# Side-chain replacements in a minibinder against bS18 alanine acetyltransferase

The target is [ribosomal protein bS18]-alanine N-acetyltransferase from Gammaproteobacteria.

Target sequence: MRESDLDDVMAIEQRAYPFPWTRGIFRDCLKAQYPSWVMTEHGCVIGYGIISLAAGEAHVLNICTAPERQGRGHGRRLLRALVGMARDQHAERIFLEVRPSNPPAIALYHSEGFNEIGRRPRYYPARDGREDALVMAMELVSDDITRMPPL

Starting binder sequence: SEEEREREIIRRAREVLRRLRENPEALSQIAQHFLRVAERLARRAEEHPQVVDILEKIVELLEEHARTEDQNEQMRILIKIHQLIEEAQRKLQ

In silico complex, binder last:
Amino acid sequence: MRESDLDDVMAIEQRAYPFPWTRGIFRDCLKAQYPSWVMTEHGCVIGYGIISLAAGEAHVLNICTAPERQGRGHGRRLLRALVGMARDQHAERIFLEVRPSNPPAIALYHSEGFNEIGRRPRYYPARDGREDALVMAMELVSDDITRMPPL
Amino acid sequence: SEEEREREIIRRAREVLRRLRENPEALSQIAQHFLRVAERLARRAEEHPQVVDILEKIVELLEEHARTEDQNEQMRILIKIHQLIEEAQRKLQ
Repeated sequence: MRESDLDDVMAIEQRAYPFPWTRGIFRDCLKAQYPSWVMTEHGCVIGYGIISLAAGEAHVLNICTAPERQGRGHGRRLLRALVGMARDQHAERIFLEVRPSNPPAIALYHSEGFNEIGRRPRYYPARDGREDALVMAMELVSDDITRMPPL
Repeated sequence: SEEEREREIIRRAREVLRRLRENPEALSQIAQHFLRVAERLARRAEEHPQVVDILEKIVELLEEHARTEDQNEQMRILIKIHQLIEEAQRKLQ
């Protein structure tokens, strides 16, 4: 993802979420050099994702496919790209948070090797209050040739 | 003395981290990871005074994150914490 992608990314973000990230947050992630991915189809942005990698752990900060392109395998391809970036950077584990009201995303994450490890009560904003976050994680195969020391 | 100031910062940081650990649900998953990193940093700070001020900033930001409900503001706080963790890692090399 580059700054020049942000117009297209913001257009999707605003369509996909009732509580979208601001443009400023995406720009801050890029300036911090967070690993990121943009997926295109016929020259059009159709999805994006950003991960954080710190002290041997990766966290999916945002993963999104355009609402009109969902259900076509793009989410799986995007997830695999983000997990691949985490593996390439030798993360031991990758975490994500998801709304329990999103069964297709949960099913995708399970099928790709994520397991539920917990919940956060009232974590996400919702129309009539707040919704829990389901916390999911996957162990990554690390390259033991060079271990990253913990902080 | 400077040494007394540094010890007091570490002591207060550990107390705040303990309190945040008692209510981890106020923190996102990545913030809980940063809490664990801050705990390790607090142990290192006893022998590495160059990271004491960084530790204080990280702990203050973790408290702010725990009080923040807006997702965008939470993310700004997390990015700041991450940058400080990287700075601490460089100073420990």

All structures and binding effects here are computed estimates that await experimental confirmation.

## Candidate 1: p.Ile30Arg, p.Gln71Met

My prediction is that p.Ile30Arg with p.Gln71Met strengthens binding over the starting design. In binder helix 2, Ile30 meets only target His59, whereas Arg30 also lies against Tyr34 and Leu61 and hydrogen-bonds to Tyr34 and Ser52. In helix 4, Met71 keeps glutamine's contact with target Pro125 and adds Tyr123 and Tyr124, rings that suit a flexible nonpolar chain. Either replacement could outweigh the packing that binder Gln29 loses. This design becomes the template, the running best on which candidates are built.

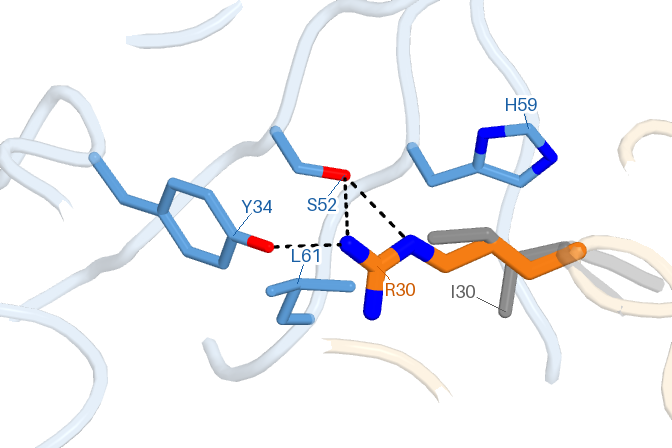
The p.Ile30Arg site, with the old side chain gray, the new one orange, and target Tyr34, Ser52, His59 and Leu61 blue. The close-ups each come from a single predicted structure, whose polar contacts are dashed; the text follows the consensus of the predictions, so the two can differ.

## Candidate 2: p.His33Phe, p.Gln89Glu

Computed for p.His33Phe with p.Gln89Glu: weaker binding to the target. Binder Phe33 covers target Ala54, Ala55, Glu57 and His59 as histidine does, and Glu89 still meets target Leu151. However, binder Arg36 loses its salt bridge to target Glu57, and Arg30 no longer rests against target Tyr34. A nonpolar ring may be a poor neighbour for that charged pair. The template stays.

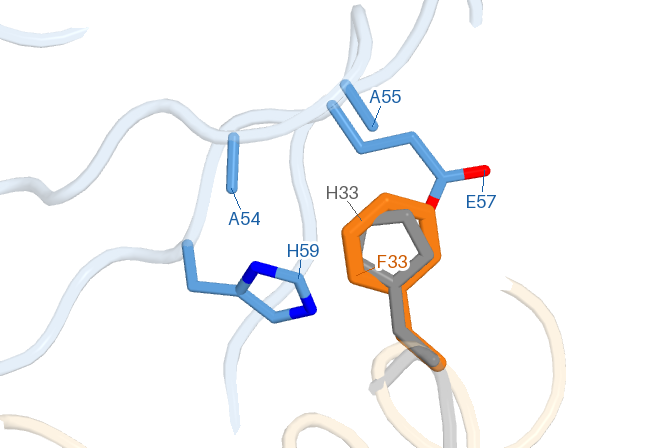
The p.His33Phe site beside target Ala54, Ala55, Glu57 and His59.

## Candidate 3: p.Arg30Ser, p.Arg36Ile, p.His82Leu

The p.Arg30Ser, p.Arg36Ile, p.His82Leu mutant is expected to bind far less avidly than the template. It cannot be placed reliably on the target, so its contacts are unknown. The replacements remove side chains that bond to target Tyr34 and Ser52 (Arg30), Glu57 (Arg36), and Tyr34 and the Leu53 backbone (His82). Losing these polar anchors together plausibly explains the result.

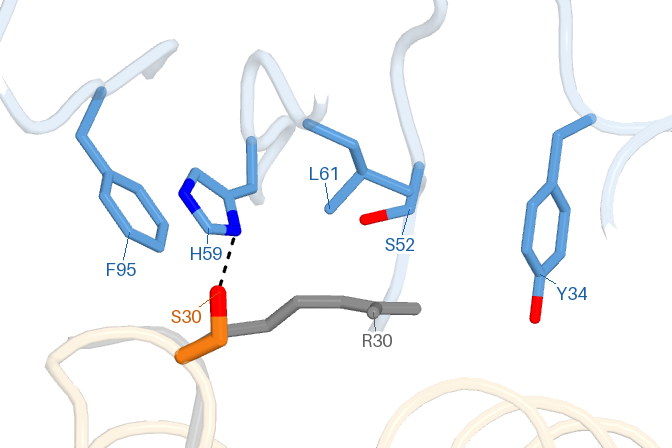
The p.Arg30Ser site with target Tyr34, Ser52, His59, Leu61 and Phe95.

## Candidate 4: p.Pro24Asp, p.Arg36Pro, p.Ala88Met

With p.Pro24Asp, p.Arg36Pro and p.Ala88Met, binding drops sharply, per model. Asp24, in a binder loop, gains a backbone hydrogen bond to target Arg120, while position 88 makes no lasting contact either way. Pro36 gives up the salt bridge to target Glu57 and, lacking an amide hydrogen, probably distorts helix 2. Binder Arg30 also shifts from target Tyr34 and Ser52 toward Glu97 and the Leu61 backbone.

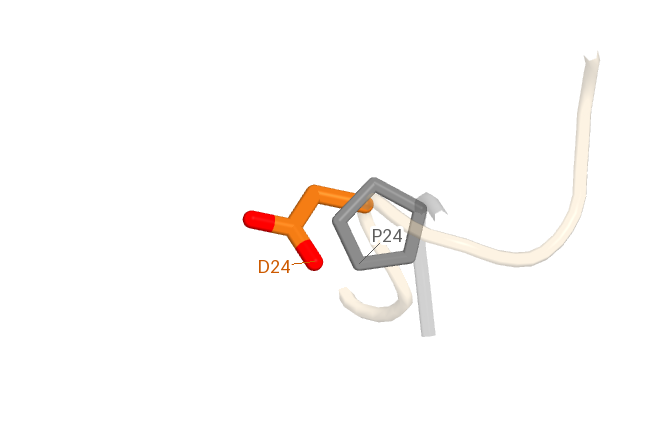
The p.Pro24Asp site, with no target residue near enough to draw.

## Candidate 5: p.Gln74Lys, p.Leu78Glu, p.Gln89Glu

If the binder is given p.Gln74Lys, p.Leu78Glu and p.Gln89Glu, it is predicted to bind the target better. All lie in helix 4. Lys74 leans on target Tyr123, which glutamine only grazes, perhaps because lysine's long hydrocarbon stem suits the ring. Glu78 brushes the same tyrosine, where leucine has no lasting contact, and Glu89 adds target Pro150 to Leu151. The credit cannot be divided, and all three enter the template.

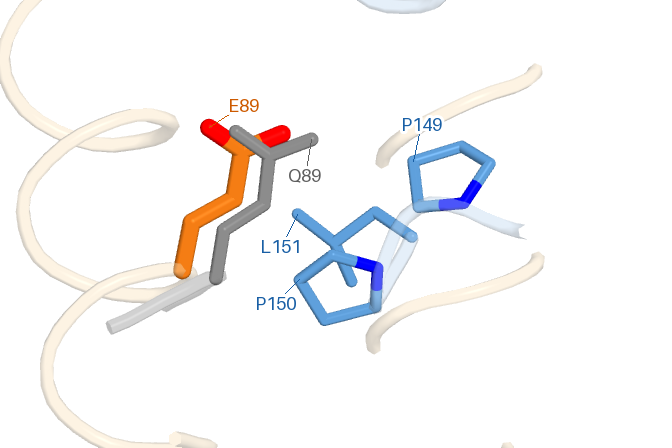
The p.Gln89Glu site beside target Pro149, Pro150 and Leu151.

## Candidate 6: p.Gln29Ala, p.Phe34Leu, p.Asn72Ala

I expect that p.Gln29Ala, p.Phe34Leu and p.Asn72Ala greatly weaken binding. No dependable complex emerges. In the template, Gln29 fits against target Phe95, Glu97 and Val135 and bonds to Arg120, while Asn72 bonds to the target backbone at Pro20 and Thr22. Alanine offers neither their reach nor their amide groups. Binder Phe34 only skims target Ala54, though replacing it could affect the binder's own fold.

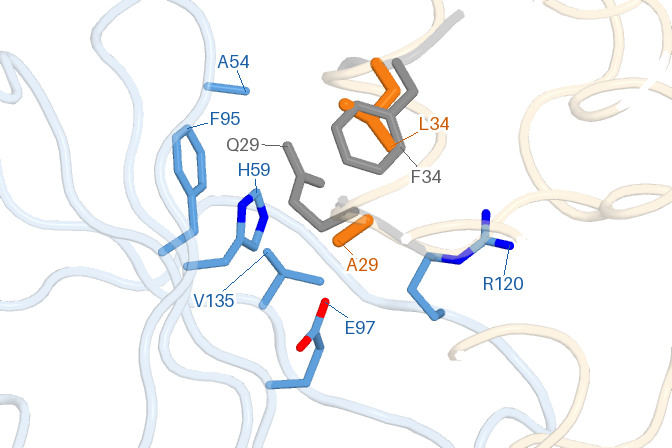
The p.Gln29Ala and p.Phe34Leu sites with target Ala54, His59, Phe95, Glu97, Arg120 and Val135.

## Candidate 7: p.Glu25Gln, p.His82Ser

Computed for p.Glu25Gln with p.His82Ser: weaker binding than the template. Binder position 25 trades contact with target Pro121 for a backbone hydrogen bond to Arg120, but binder Gln29 and Gln32 lose their bonds to that arginine. Ser82 retains target Tyr34 yet seems too short to reach Ala54 and the Leu53 backbone as histidine does.

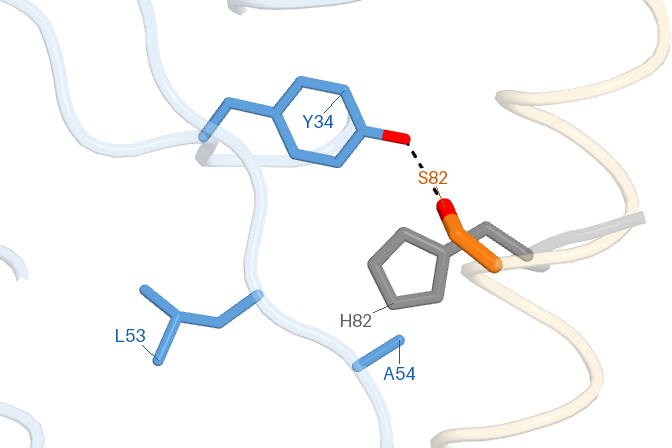
The p.His82Ser site beside target Tyr34, Leu53 and Ala54.

## Candidate 8: p.Glu69Met, p.Met71Phe

The p.Glu69Met, p.Met71Phe mutant is expected to bind less avidly than the template. Local contacts do not explain why: Met69 engages target Arg130 more fully than glutamate, and Phe71 retains target Tyr123, Tyr124 and Pro125. Farther away, binder Arg40 releases target Leu151 and binder Arg76 loses its bond to target Thr22, suggesting that the binder sits differently.

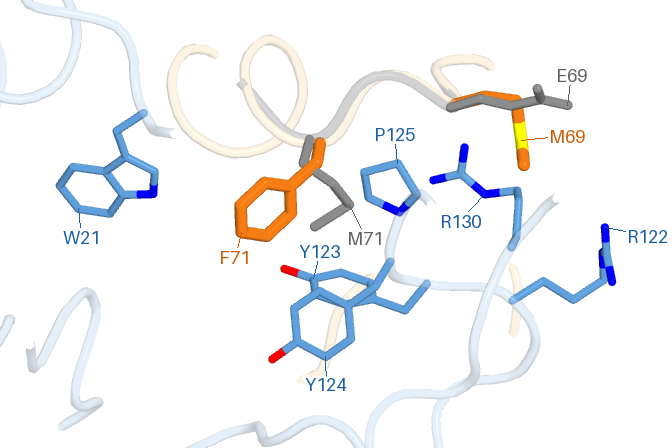
The p.Met71Phe and p.Glu69Met sites with target Trp21, Tyr123, Tyr124, Pro125 and Arg130.

## Candidate 9: p.Leu41Phe, p.Met75Arg, p.His82Tyr

With p.Leu41Phe, p.Met75Arg and p.His82Tyr, modelled binding falls steeply. Phe41 loses leucine's contact with target Leu151. Arg75 brings a charge to the hydrophobic target patch of Trp21, Ile25 and Leu61, and no longer reaches Leu61. Tyr82 spreads over target Ser52 and Leu53 but forfeits the hydrogen bond to Tyr34, as does binder Arg30. Any of these may contribute.

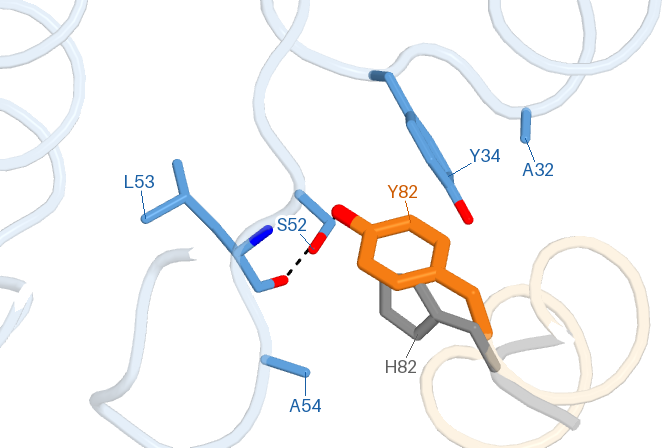
The p.His82Tyr site with target Ala32, Tyr34, Ser52, Leu53 and Ala54.

## Candidate 10: p.Gln29His, p.Asn72Tyr, p.Arg76Thr

Given p.Gln29His, p.Asn72Tyr and p.Arg76Thr, the binder is predicted to bind worse. His29 stays against target Phe95 and Val135 but lacks glutamine's hydrogen bonds to Glu97 and Arg120. Tyr72 bonds to the target backbone at Phe19 and Pro20 instead of Pro20 and Thr22. The short Thr76 leaves target Thr22 and Ile25 and merely grazes Asp28. The lost polar links are a plausible cause.

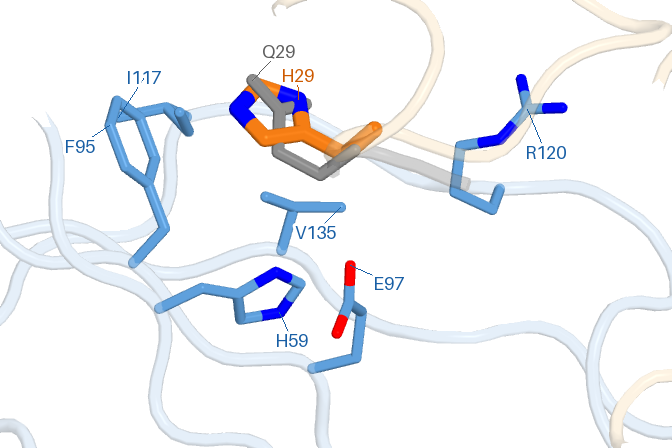
The p.Gln29His site with target His59, Phe95, Glu97, Ile117, Arg120 and Val135.

## Candidate 11: p.Leu41Met, p.Leu92Val

My prediction is that p.Leu41Met with p.Leu92Val weakens binding. Met41 still meets target Leu151, but the shorter Val92 loses Pro150 and hardly reaches Leu151. Binder Val37 and Arg40 also let go of Leu151. The leucines may help shape a nonpolar cradle for the end of the target chain.

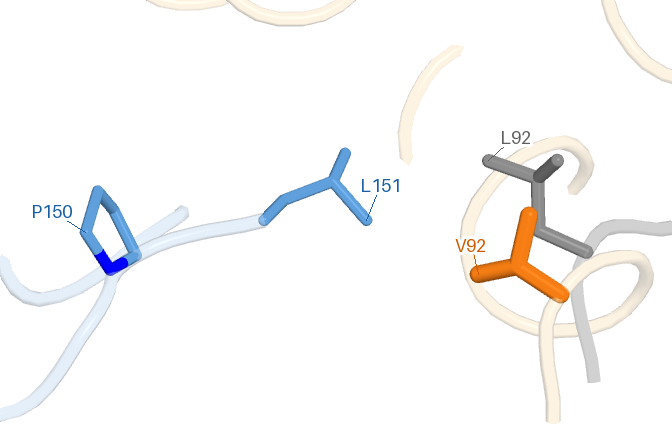
The p.Leu92Val site beside target Pro150 and Leu151.

## Candidate 12: p.Glu78Asp, p.Ile79Ala, p.His82Tyr

Computed for p.Glu78Asp, p.Ile79Ala and p.His82Tyr: much weaker binding. The bound arrangement is too uncertain to read. In the template, Glu78 is marginal, whereas Ile79 lies against target Asp28 and Tyr34, and His82 bonds to that same tyrosine. Shrinking one of its neighbours while enlarging another probably spoils the fit.

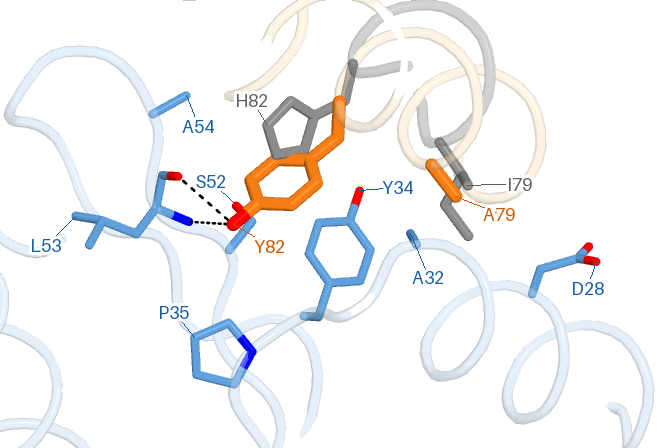
The p.His82Tyr and p.Ile79Ala sites with target Asp28, Tyr34, Ser52, Leu53 and Ala54.

## Candidate 13: p.Arg30Gln, p.Met71Glu, p.Met75Ile

The p.Arg30Gln, p.Met71Glu, p.Met75Ile mutant is expected to bind much less avidly than the template. Gln30 keeps target Ser52 and His59 but misses Tyr34 and Leu61. The charged Glu71 only brushes target Tyr123 and Arg130, giving up methionine's close fit along that loop. Branched Ile75 also loses target Leu61. Long side chains seem useful for reaching this leucine from both helices.

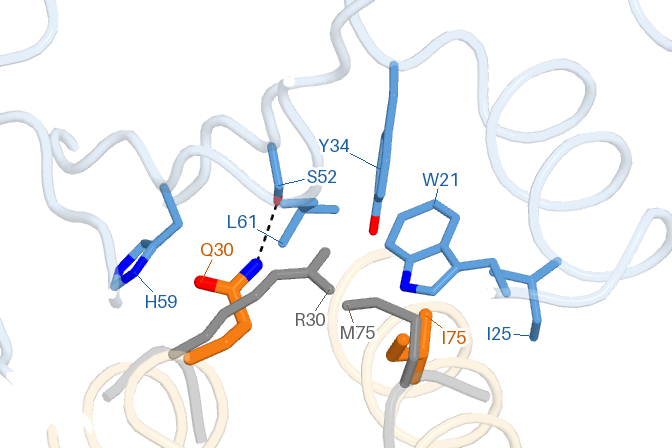
The p.Arg30Gln and p.Met75Ile sites with target Trp21, Ile25, Tyr34, Ser52, His59 and Leu61.

## Candidate 14: p.His33Phe, p.Met71Glu, p.Met75Val

On trying p.His33Phe, p.Met71Glu and p.Met75Val, I see a large drop in predicted binding. Phe33 keeps histidine's neighbours but cannot hydrogen-bond to the target Ala54 backbone. Glu71 retains only target Tyr124, and Val75 only target Trp21. As in the previous candidate, reduced nonpolar contact from helix 4 is a likely contributor.

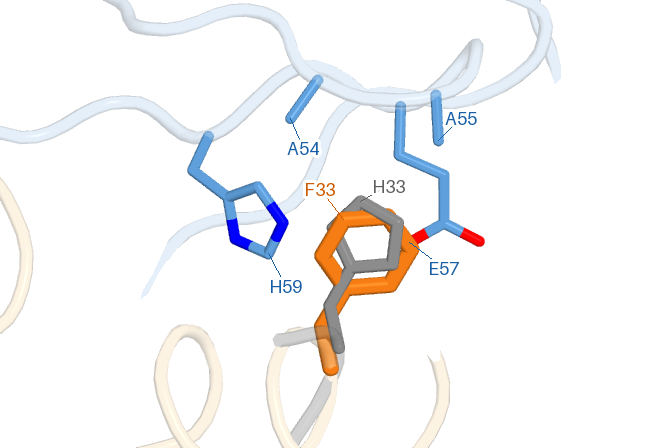
The p.His33Phe site with target Ala54, Ala55, Glu57 and His59.

## Candidate 15: p.Arg30Ala, p.Ala88Ile

If the binder receives p.Arg30Ala and p.Ala88Ile, it is predicted to bind worse. Ala30 touches only target His59, losing Leu61 and the bonds to Tyr34 and Ser52. Ile88 finds no stable partner, and binder Val37 and Arg40 lose target Leu151. A new salt bridge from binder Glu69 to target Arg130 apparently fails to compensate.

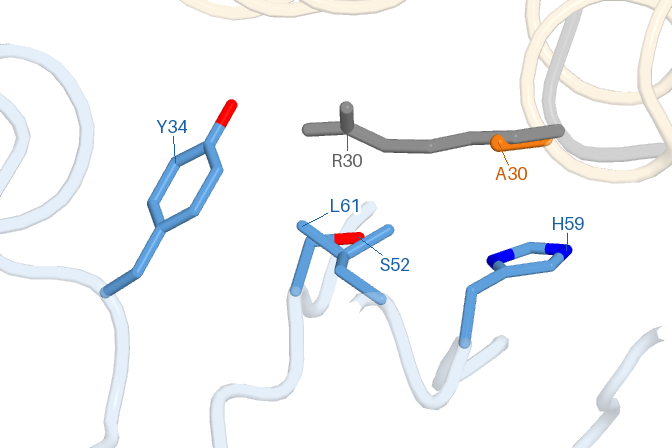
The p.Arg30Ala site with target Tyr34, Ser52, His59 and Leu61.

## The resulting design and what the predictions favor

Candidate 5 is the best overall, carrying p.Ile30Arg, p.Gln71Met, p.Gln74Lys, p.Leu78Glu and p.Gln89Glu. It is predicted to bind far better than the start, with a confidently modelled interface.

Final binder sequence: SEEEREREIIRRAREVLRRLRENPEALSQRAQHFLRVAERLARRAEEHPQVVDILEKIVELLEEHARTEDMNEKMRIEIKIHQLIEEAERKLQ

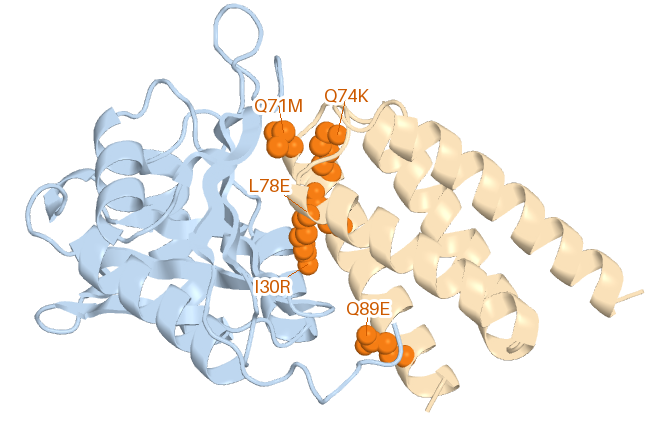
The whole final complex, with the target pale blue, the binder pale orange, and side chains that differ from the start as orange spheres.

Because replacements come in groups, preferences at single positions are inferences. On binder helix 2, the predictions favor polar side chains that both pack and bond: Gln29 at target Glu97 and Arg120, Arg30 at Tyr34 and Ser52, His33 at Ala54, and Arg36 at Glu57.

On binder helix 4, they favor flexible, nonpolar Met71 and long Lys74 against the target's Tyr123 loop, and Met75 across target Trp21, Ile25 and Leu61. Binder Asn72 supplies an amide for the target backbone, while Ile79 and His82 flank target Tyr34. Binder Val37, Arg40, Leu41, Glu89 and Leu92 gather around target Leu151.

The predictions disfavor designs that trim the polar anchors, put charge at binder position 71 or 75, shorten 75, 79 or 92, or place proline in helix 2. Extra bulk is no substitute for fit: every candidate that introduces phenylalanine or tyrosine is predicted to bind worse than its template.